# Antibody replacements on the helices and loop of a MerR regulator

The surface this antibody Fv covers has two parts: a helical patch rich in charged side chains, and a pair of short strands joined by a glycine-containing loop. It belongs to a MerR family DNA-binding transcriptional regulator from Cyanophyceae, possibly a single domain of the protein.

Target sequence: MLLQEKTKQIGTVASLSGVPIKTIRYYEELGLLKASGRTEGGFRLFESDVLSRLHFIKRSQSLGLSLLEIKEFLDVHDQGDLPCEHIKVKLYHVREITYD

Starting design: VH: EVQLVESGGGLVQPGGSLRLSCAASGFDEGDYFDHWVRQAPGKGLEWVASIDTFDGKTYYADSVKGRFTISADTSKNTAYLQMNSLRAEDTAVYYCARPDDEIPDGEVLMAYWGQGTLVTVSS VL: DIQMTQSPSSLSASVGDRVTITCRASQSISDNLAWYQQKPGKAPKLLIYSASGLQSGVPSRFSGSRSGTDFTLTISSLQPEDFATYYCQQYYSIPRTFGQGTKVEIK

Predicted complex (target, then binder):
């Protein structure tokens, strides 16, 4: 099986995701993203799943969630746990408004 | 506008120590990959040390390893270069430099520079 | 370590001339090449990043290009304020390395 082995520098992540570099750095500082390594030159590298993660963050913001709420969800999801009931309720209500 | 200001240069005897500071102002809040670069009189540019303030990772030129220590205090927006066991060949103008957040794949780039501080190591 | 070989070491030119400075990396550095201008007694100033990207506030007469490990800085029409020393610098790997510089002087 070929895993997607390409790690990506922030500029490539920005180009592929459409998210500005400054926004990606801000998400990283808040703990919404995590670099997986560094190049020989000290550039931070992100695993390819960062693109899906950025998509989720941007979509959740557009549906009315705060970055703090998104971080709480991602922290629970990253541990393999179920989101707390408070977060489920918010996602459910946003979904109902969107599909009404 | 952004600005970097070096300080702490001066005359020091061989074997002595000196601490340089690089005070940043006008930059957006956040972490930066800060650099020290030196230029001996009449010579070219030589990279000395770098620090990524995100995780404190440091990098040094072989010529200064074990003698110089780069550090930062993000609450003061200031980077430091502690220089120990100074030698005559360390005589140079020392510049600090910092990336521009808006440059793609420029997170280690020396986009902005201070005006430098002179270090003279002489008996 | 990656060596940056810059040529020529100096050149003389007149206002209005087209000036070309070259820099060769000892190995592949991708596009991680910057060009700096330095005037006497002043700090270096970034001109070009990523081999060909023009820094904000730099006149459009400056341009950079890459062919493999060969990099070129071009000044299309030299102006009086362009007489300076120019350095290339790779930021692909540690240690960071600069070319030896090219002094551009008035003919």
């Amino acid at each position: 099986m070929l895993l997607q082995e390409k790690t990506k520098q922030i500029g490539t992540v920005a180009s592929l995701s459409g998210v500005p570099i400054k926004t990606i750095r801000y998400y990283e500082e808040l703990g919404l993203l995590k670099a997986s390594g560094r190049t020989e030159g000290g550039f931070r590298l992100f695993e390819s799943d960062v693109l899906s993660r950025l998509h989720f963050i941007k979509r959740s913001q557009s549906l009315g969630l705060s970055l703090l709420e998104i971080k709480e969800f991602l922290d629970v999801h990253d541990q393999g746990d179920l989101p707390c009931e408070h977060i489920k309720v918010k996602l459910y209500h946003v979904r109902e408004i969107t599909y009404d | 506008e952004v600005q970097l200001v070096e300080s702490g240069g001066g005359l020091v005897q061989p074997g002595g120590s000196l601490r340089l500071s690089c005070a940043a102002s006008g930059f957006d809040e956040g972490d930066y990959f800060d650099h020290w670069v030196r230029q001996a009189p009449g010579k070219g540019l030589e990279w000395v040390a770098s620090i990524d303030t995100f995780d404190g990772k440091t990098y040094y030129a072989d010529s200064v390893k074990g003698r110089f220590t780069i550090s930062a205090d993000t609450s003061k927006n200031t980077a430091y270069l502690q220089m120990n066991s100074l030698r005559a060949e360390d005589t140079a103008v020392y510049y600090c430099a910092r990336p521009d957040d808006e440059i793609p794949d420029g997170e280690v780039l020396m986009a902005y520079w201070g005006q430098g501080t002179l270090v003279t190591v002489s008996s | 370590d990656i060596q940056m070989t810059q040529s020529p070491s100096s050149l003389s030119a007149s206002v209005g001339d087209r000036v070309t400075i070259t820099c060769r990396a000892s190995q592949s550095i991708s596009d991680n090449l910057a060009w700096y201008q330095q005037k006497p007694g002043k700090a270096p100033k970034l001109l070009i990043y990523s081999a060909s990207g023009l820094q904000s506030g730099v006149p459009s007469r400056f341009s950079g290009s890459r062919s493999g490990t060969d990099f070129t800085l071009t000044i299309s029409s030299l102006q009086p304020e362009d007489f300076a020393t120019y350095y290339c610098q790779q930021y692909y790997s540690i240690p960071r390395t600069f070319g030896q510089g090219t002094k551009v002087e008035i003919k």

Every structure and effect here comes from computation, and none has been confirmed by experiment. Binder residues are marked HC (heavy chain) or LC (light chain) and numbered sequentially along each chain, while unmarked residues belong to the target. Each variant is built on and compared with the reference, the best design so far, which is initially the starting design.

## HC F54R and HC V108N

Does this variant hold onto the target as well as before? No, it is predicted to hold on less well, so the reference stands.

In CDR-H2, HC F54 rests against the helical residues E28 and E29. Arginine forms a salt bridge with E28 but also presses against the like-charged R44. In CDR-H3, HC N108 keeps the valine's contact with F43 and adds a hydrogen bond to the G41 backbone. Charge repulsion or a polar group in a nonpolar spot could outweigh the new bonds.

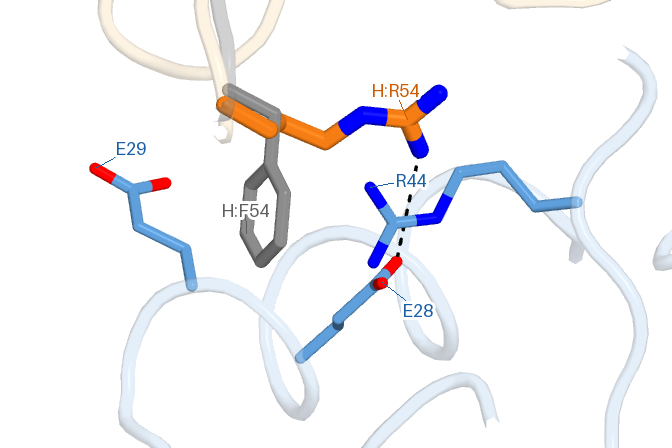
HC F54R beside target E28, E29 and R44, with the old side chain gray, the new one orange and target residues blue. These views use one predicted model apiece and draw its polar contacts as dashes; the description keeps to bonds found in a majority of the models.

## HC D28G and HC E107N

What is your call on this pair: keep, cut or indifferent? Cut, because predicted binding worsens.

Glycine removes the salt bridge from HC D28, in CDR-H1, to K22. In CDR-H3, HC N107 still touches F43 but lacks the glutamate's hydrogen bond to the R44 backbone. Both replacements remove an acid near basic target residues, and either may be responsible.

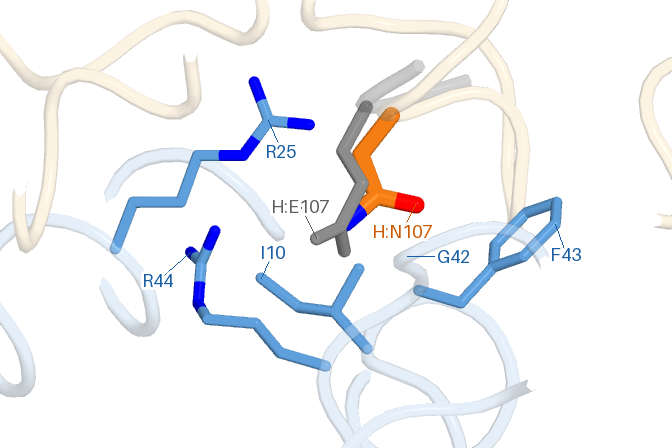
HC E107N with target I10, R25, G42, F43 and R44.

## HC D101E and LC S93Y

In your view, is this variant a gain or a loss for binding? Seemingly neither: the prediction is a wash, and the reference stays.

HC D101, in CDR-H3, only grazes I21 and R25, whereas the longer glutamate reaches K22 for a salt bridge. In CDR-L3, LC Y93 lies against E40 as the serine does. An exposed salt bridge may earn little because water competes for both charges.

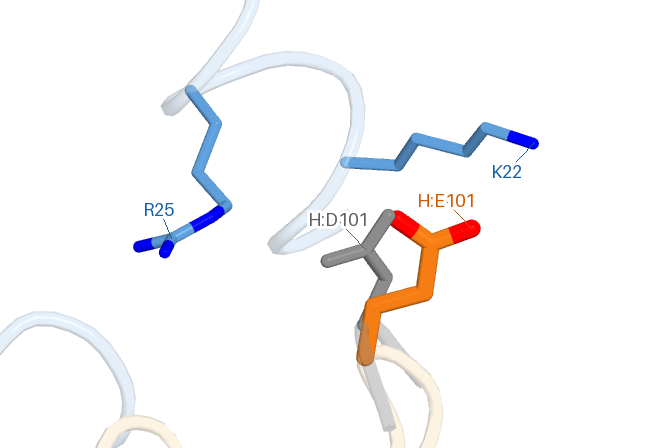
HC D101E with target K22 and R25.

## HC V108H

Will the target be bound less tightly after this replacement? Yes, far less tightly according to the prediction, and the valine stays.

HC V108 sits against the ring of F43. With histidine, the complex has no reliable modelled arrangement, so there are no new contacts to read. A larger, more polar side chain probably fits this spot poorly.

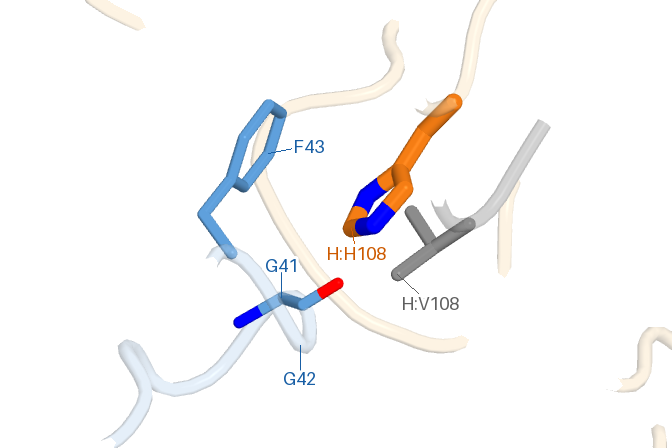
HC V108H with target G41, G42 and F43.

## HC D101Y

Does this replacement sacrifice binding strength? No, predicted strength is preserved, though without a gain to carry forward.

Where the aspartate hardly reaches the helix, tyrosine lies across I21, K22 and R25 and hydrogen-bonds to R25. HC E107 also gains a salt bridge with R25. These added contacts leave the flat result unexplained.

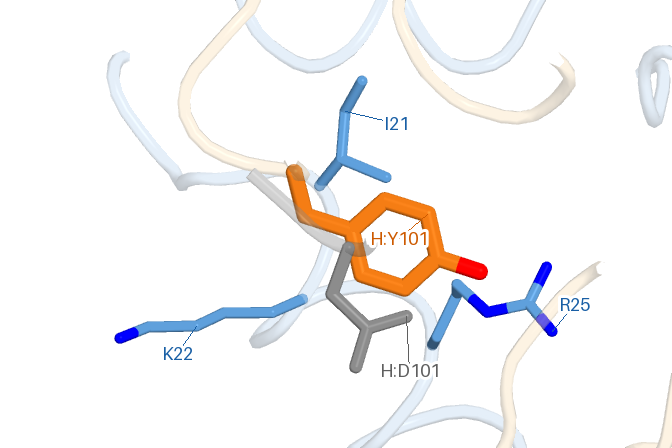
HC D101Y with target I21, K22 and R25.

## HC F33Y and LC I94T

Which way does affinity move with this pair? Its computed value stays about where it is, so neither replacement is adopted.

In CDR-H1, HC Y33 keeps the phenylalanine's contact with G42 and adds hydrogen bonds to R38 and the G42 backbone. In CDR-L3, LC T94 retains the backbone pairing with E40, but trades the isoleucine's packing on G41 for another bond to the E40 backbone. The new bonds may merely replace bonds to water.

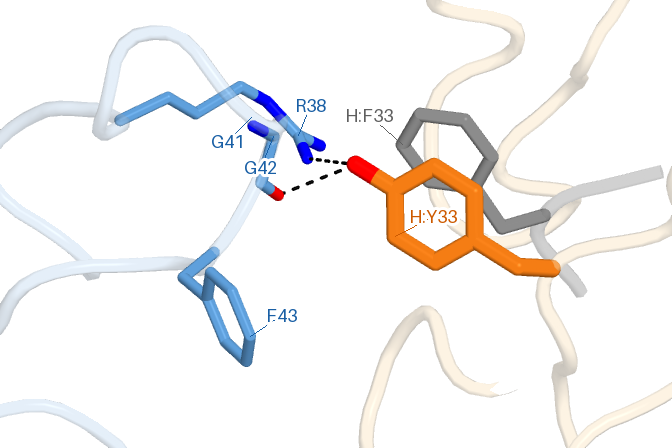
HC F33Y with target R38, G41, G42 and F43.

## LC S93R

Does this variant grip the target as well as the reference? Yes, about as well in the model, and the serine stays.

Arginine keeps the contact with E40 and adds a salt bridge to it. With serine, tyrosine and arginine all faring alike, this side chain seems to matter little.

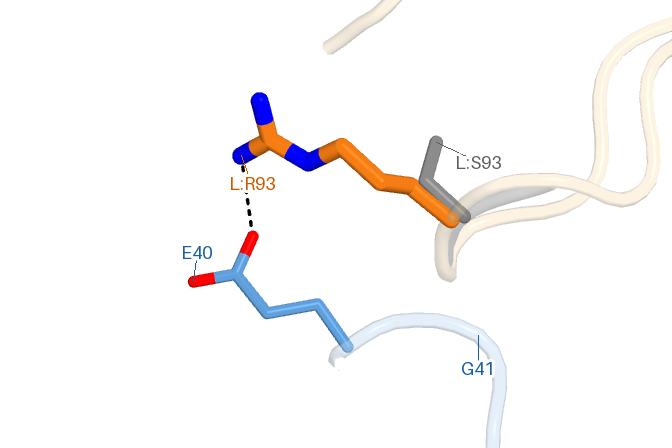
LC S93R with target E40 and G41.

## HC D31E and LC R96K

Would you keep this pair, cut it or shrug? Cut it, since binding is expected to weaken.

In CDR-H1, HC D31 hydrogen-bonds through its backbone to E29 while holding a like charge nearby. Glutamate keeps the repulsion and loses the bond. In CDR-L3, LC K96 still bonds to the G41 backbone but no longer lies against that residue as the arginine does. Either loss could explain the decline.

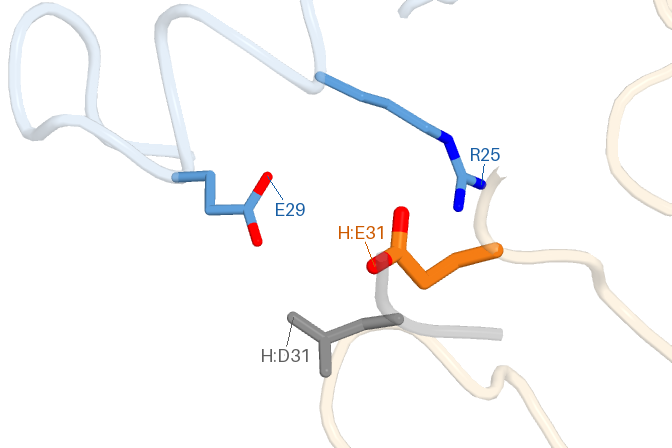
HC D31E with target R25 and E29.

## HC D31T and LC R96Y

Would you count this variant as a gain or a loss? Seemingly a gain: predicted binding improves, and it becomes the reference.

HC T31 removes the negative charge beside E29 and hydrogen-bonds to R25 through both backbone and side chain. LC Y96 preserves the arginine's packing and hydrogen bond at G41 with a neutral ring. Relief of repulsion is a plausible reason, but the credit belongs to the pair.

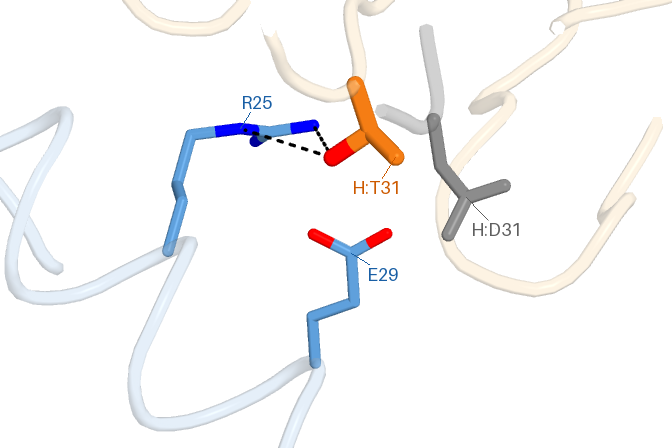
HC D31T with target R25 and E29.

## HC K57W and LC Y92L

Will this pair loosen the hold on the target? Yes, the modelled hold is looser, and both replacements are dropped.

HC K57, in CDR-H2, only brushes R38, and tryptophan finds no lasting contact. In CDR-L3, LC L92 keeps the tyrosine's backbone pairing with G41. Such small contact changes do not explain the loss.

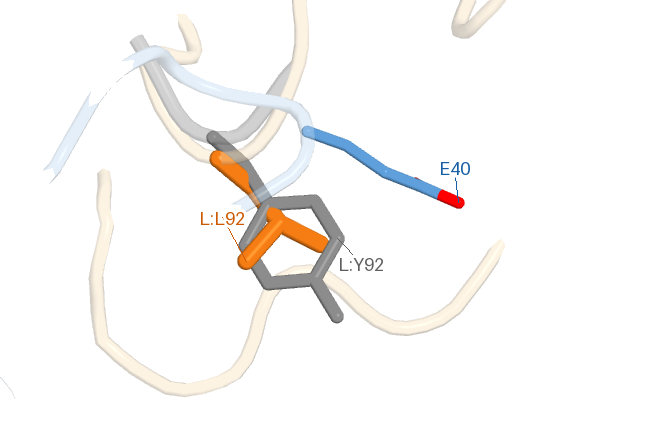
LC Y92L with target E40.

## HC D105W and LC Y96I

Do these replacements cost binding strength? Yes, the predicted cost is large, so the reference is unchanged.

In the reference, HC D105 of CDR-H3 rests on G11, and LC Y96 both covers G41 and bonds to its backbone. The variant yields no trustworthy structure of the complex. Isoleucine cannot offer a side-chain hydrogen bond, and tryptophan may crowd the helix, but their effects cannot be separated.

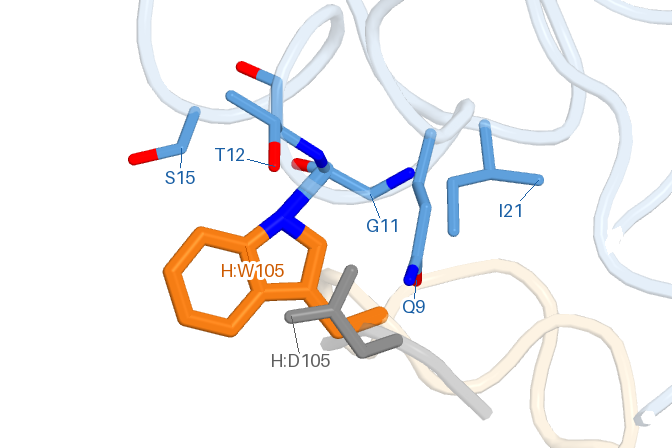
HC D105W with target Q9, G11, T12, S15 and I21.

## HC V108K

In which direction does this replacement push affinity? Sharply downward in the prediction, and it is discarded.

Valine here nestles against G42 and F43, while lysine leaves the model without a dependable placement for the binder. Together with the histidine and asparagine variants, this suggests a need for a compact, nonpolar side chain.

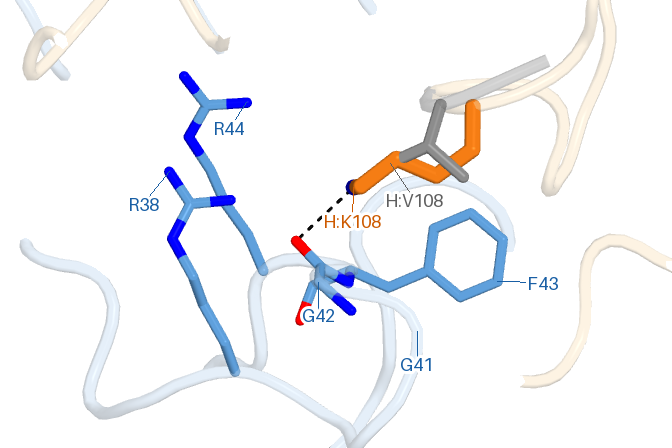
HC V108K with target R38, G41, G42, F43 and R44.

## HC F54Y and HC D105H

Does this variant hold on as well as before? Yes, the computed hold is much the same, and the reference remains.

HC Y54 stays against E28 and touches R44 in place of E29. HC H105 keeps the aspartate's contact with G11 and extends it to T12. An aromatic ring apparently still suits HC 54, and HC 105 seems not to need its charge.

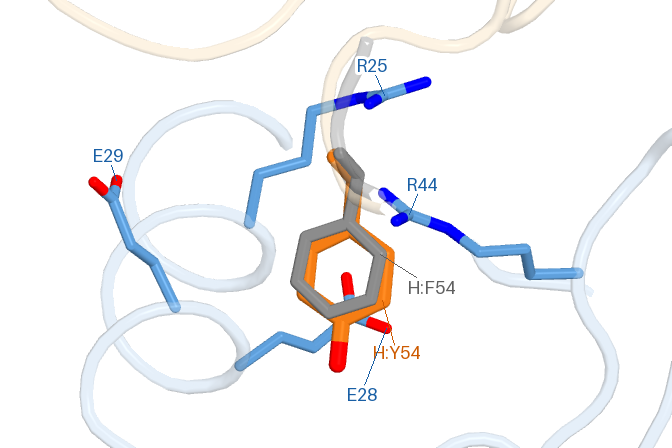
HC F54Y with target R25, E28, E29 and R44.

## HC T31G and HC D105Y

Keep, cut or indifferent for this pair? Indifferent: predicted binding is flat, and neither is carried forward.

HC G31 gives up the threonine's side-chain bond to R25, but its backbone bonds to R25 and E29. HC Y105 covers G11 and T12 and hydrogen-bonds to T12. Unless the effects cancel, avoiding an acid at HC 31 may matter more than having a hydroxyl.

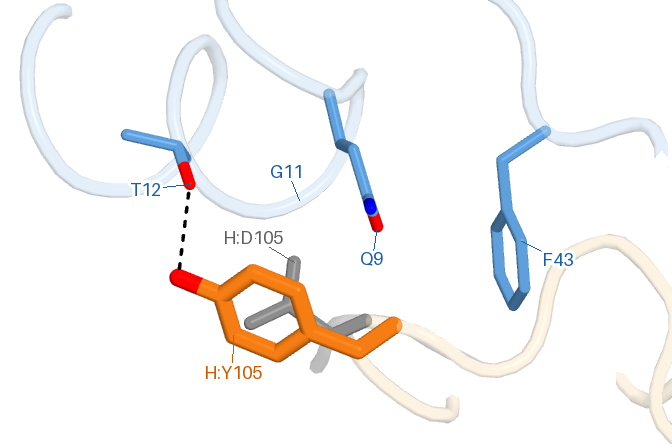
HC D105Y with target Q9, G11, T12 and F43.

## HC D101Y with HC T31 and LC Y96 in place

Is this replacement a gain or a loss on the current reference? Seemingly a gain, and with its stronger predicted binding the variant becomes the reference.

The aspartate just skims I21 and K22, whereas tyrosine packs against I21 and R25 and hydrogen-bonds to R25. A ring suits both isoleucine and the flat end of arginine. The same replacement is neutral in the starting design, so its value appears to depend on context, perhaps on HC T31 also engaging R25.

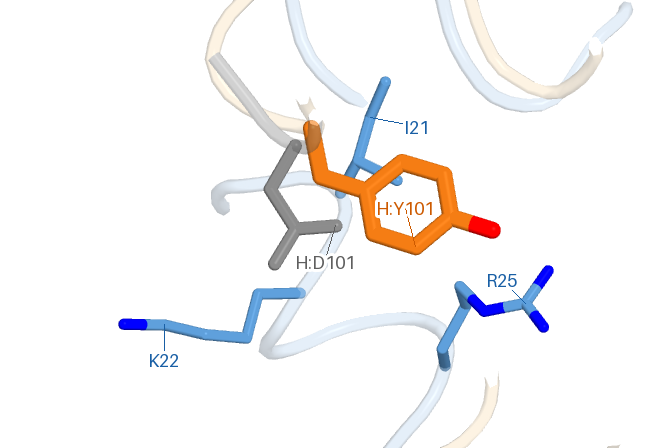
HC D101Y with target I21, K22 and R25.

## HC F33Y

Will the target be held less tightly with this replacement alone? No, about equally tightly in the model, so phenylalanine stays.

Tyrosine again keeps the contact with G42 and adds hydrogen bonds to R38 and the G42 backbone. The ring common to both residues seems sufficient.

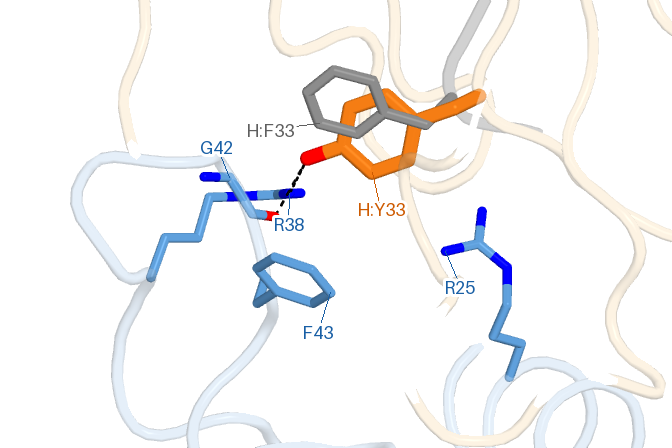
HC F33Y with target R25, R38, G42 and F43.

## HC F54K

Does this replacement give up binding strength? Yes, predicted strength falls, and the variant is set aside.

Lysine trades the ring's packing on E28 and E29 for a hydrogen bond to the E28 backbone. HC T31 also loses hydrogen bonds to R25 and E29, and HC D52 loses its salt bridge with R25. As the arginine variant also hints, a ring seems to serve this position better than a positive charge.

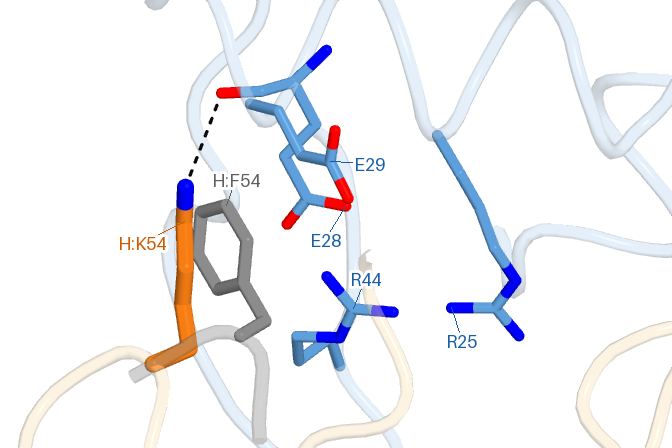
HC F54K with target R25, E28, E29 and R44.

## HC P104D

Where does affinity go with this replacement? Upward in the prediction, making this variant the reference.

In CDR-H3, the proline rests on G11, while aspartate touches A14 instead, and HC Y101 loses its hydrogen bond to R25. The contacts do not account for the gain, although removing proline may let the loop settle more comfortably.

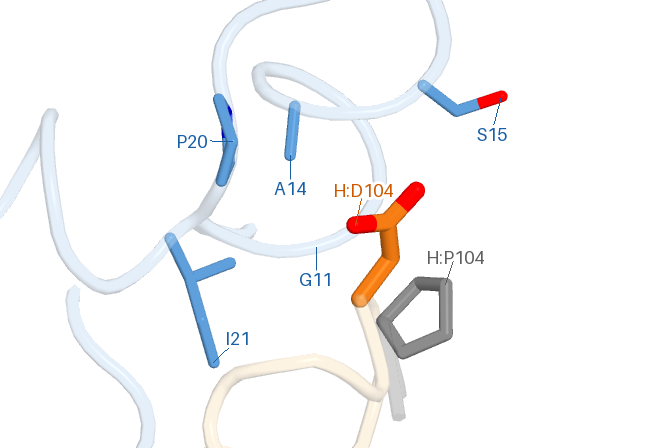
HC P104D with target G11, A14, S15, P20 and I21.

## What this target wants from a binder

The best design carries HC D31T, HC D101Y, HC P104D and LC R96Y. It is predicted to bind far better than the starting design, with a confidently modelled interface.

Final design: VH: EVQLVESGGGLVQPGGSLRLSCAASGFDEGTYFDHWVRQAPGKGLEWVASIDTFDGKTYYADSVKGRFTISADTSKNTAYLQMNSLRAEDTAVYYCARPDYEIDDGEVLMAYWGQGTLVTVSS VL: DIQMTQSPSSLSASVGDRVTITCRASQSISDNLAWYQQKPGKAPKLLIYSASGLQSGVPSRFSGSRSGTDFTLTISSLQPEDFATYYCQQYYSIPYTFGQGTKVEIK

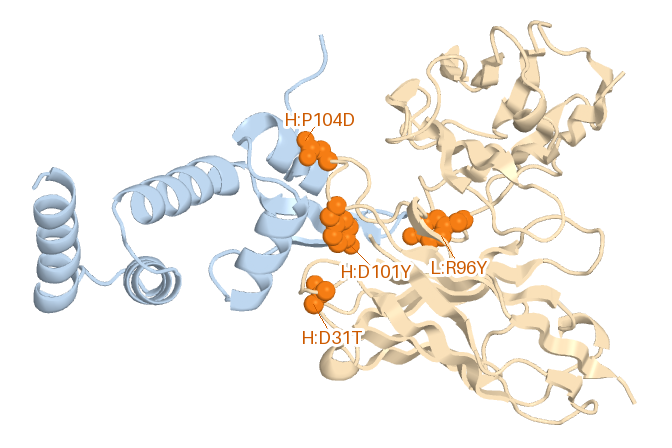
The whole final complex, with the target pale blue, the binder pale orange and side chains that differ from the start as orange spheres.

Along the target's strands and loop, the predictions favor a close fit: compact, nonpolar HC V108 against G42 and F43, with rings at HC 33 and LC 91. The backbones of LC 92 and LC 94 pair with G41 and E40, and LC Y96 both covers and hydrogen-bonds to G41.

On the helices, they favor a ring at HC 54 over E28 and E29, a small neutral residue at HC 31, tyrosine at HC 101 against I21 and R25, and aspartate over proline at HC 104. Acids at HC 28, 52, 55 and 107 meet the basic K22, R25, R38 and R44.

The predictions discourage bulky or charged side chains at HC 108, a positive charge at HC 54, an acid at HC 31, and removing the acids at HC 28 and HC 107 together. An extra hydrogen bond or salt bridge alone, as at HC 33 or LC 93, brings no clear predicted benefit.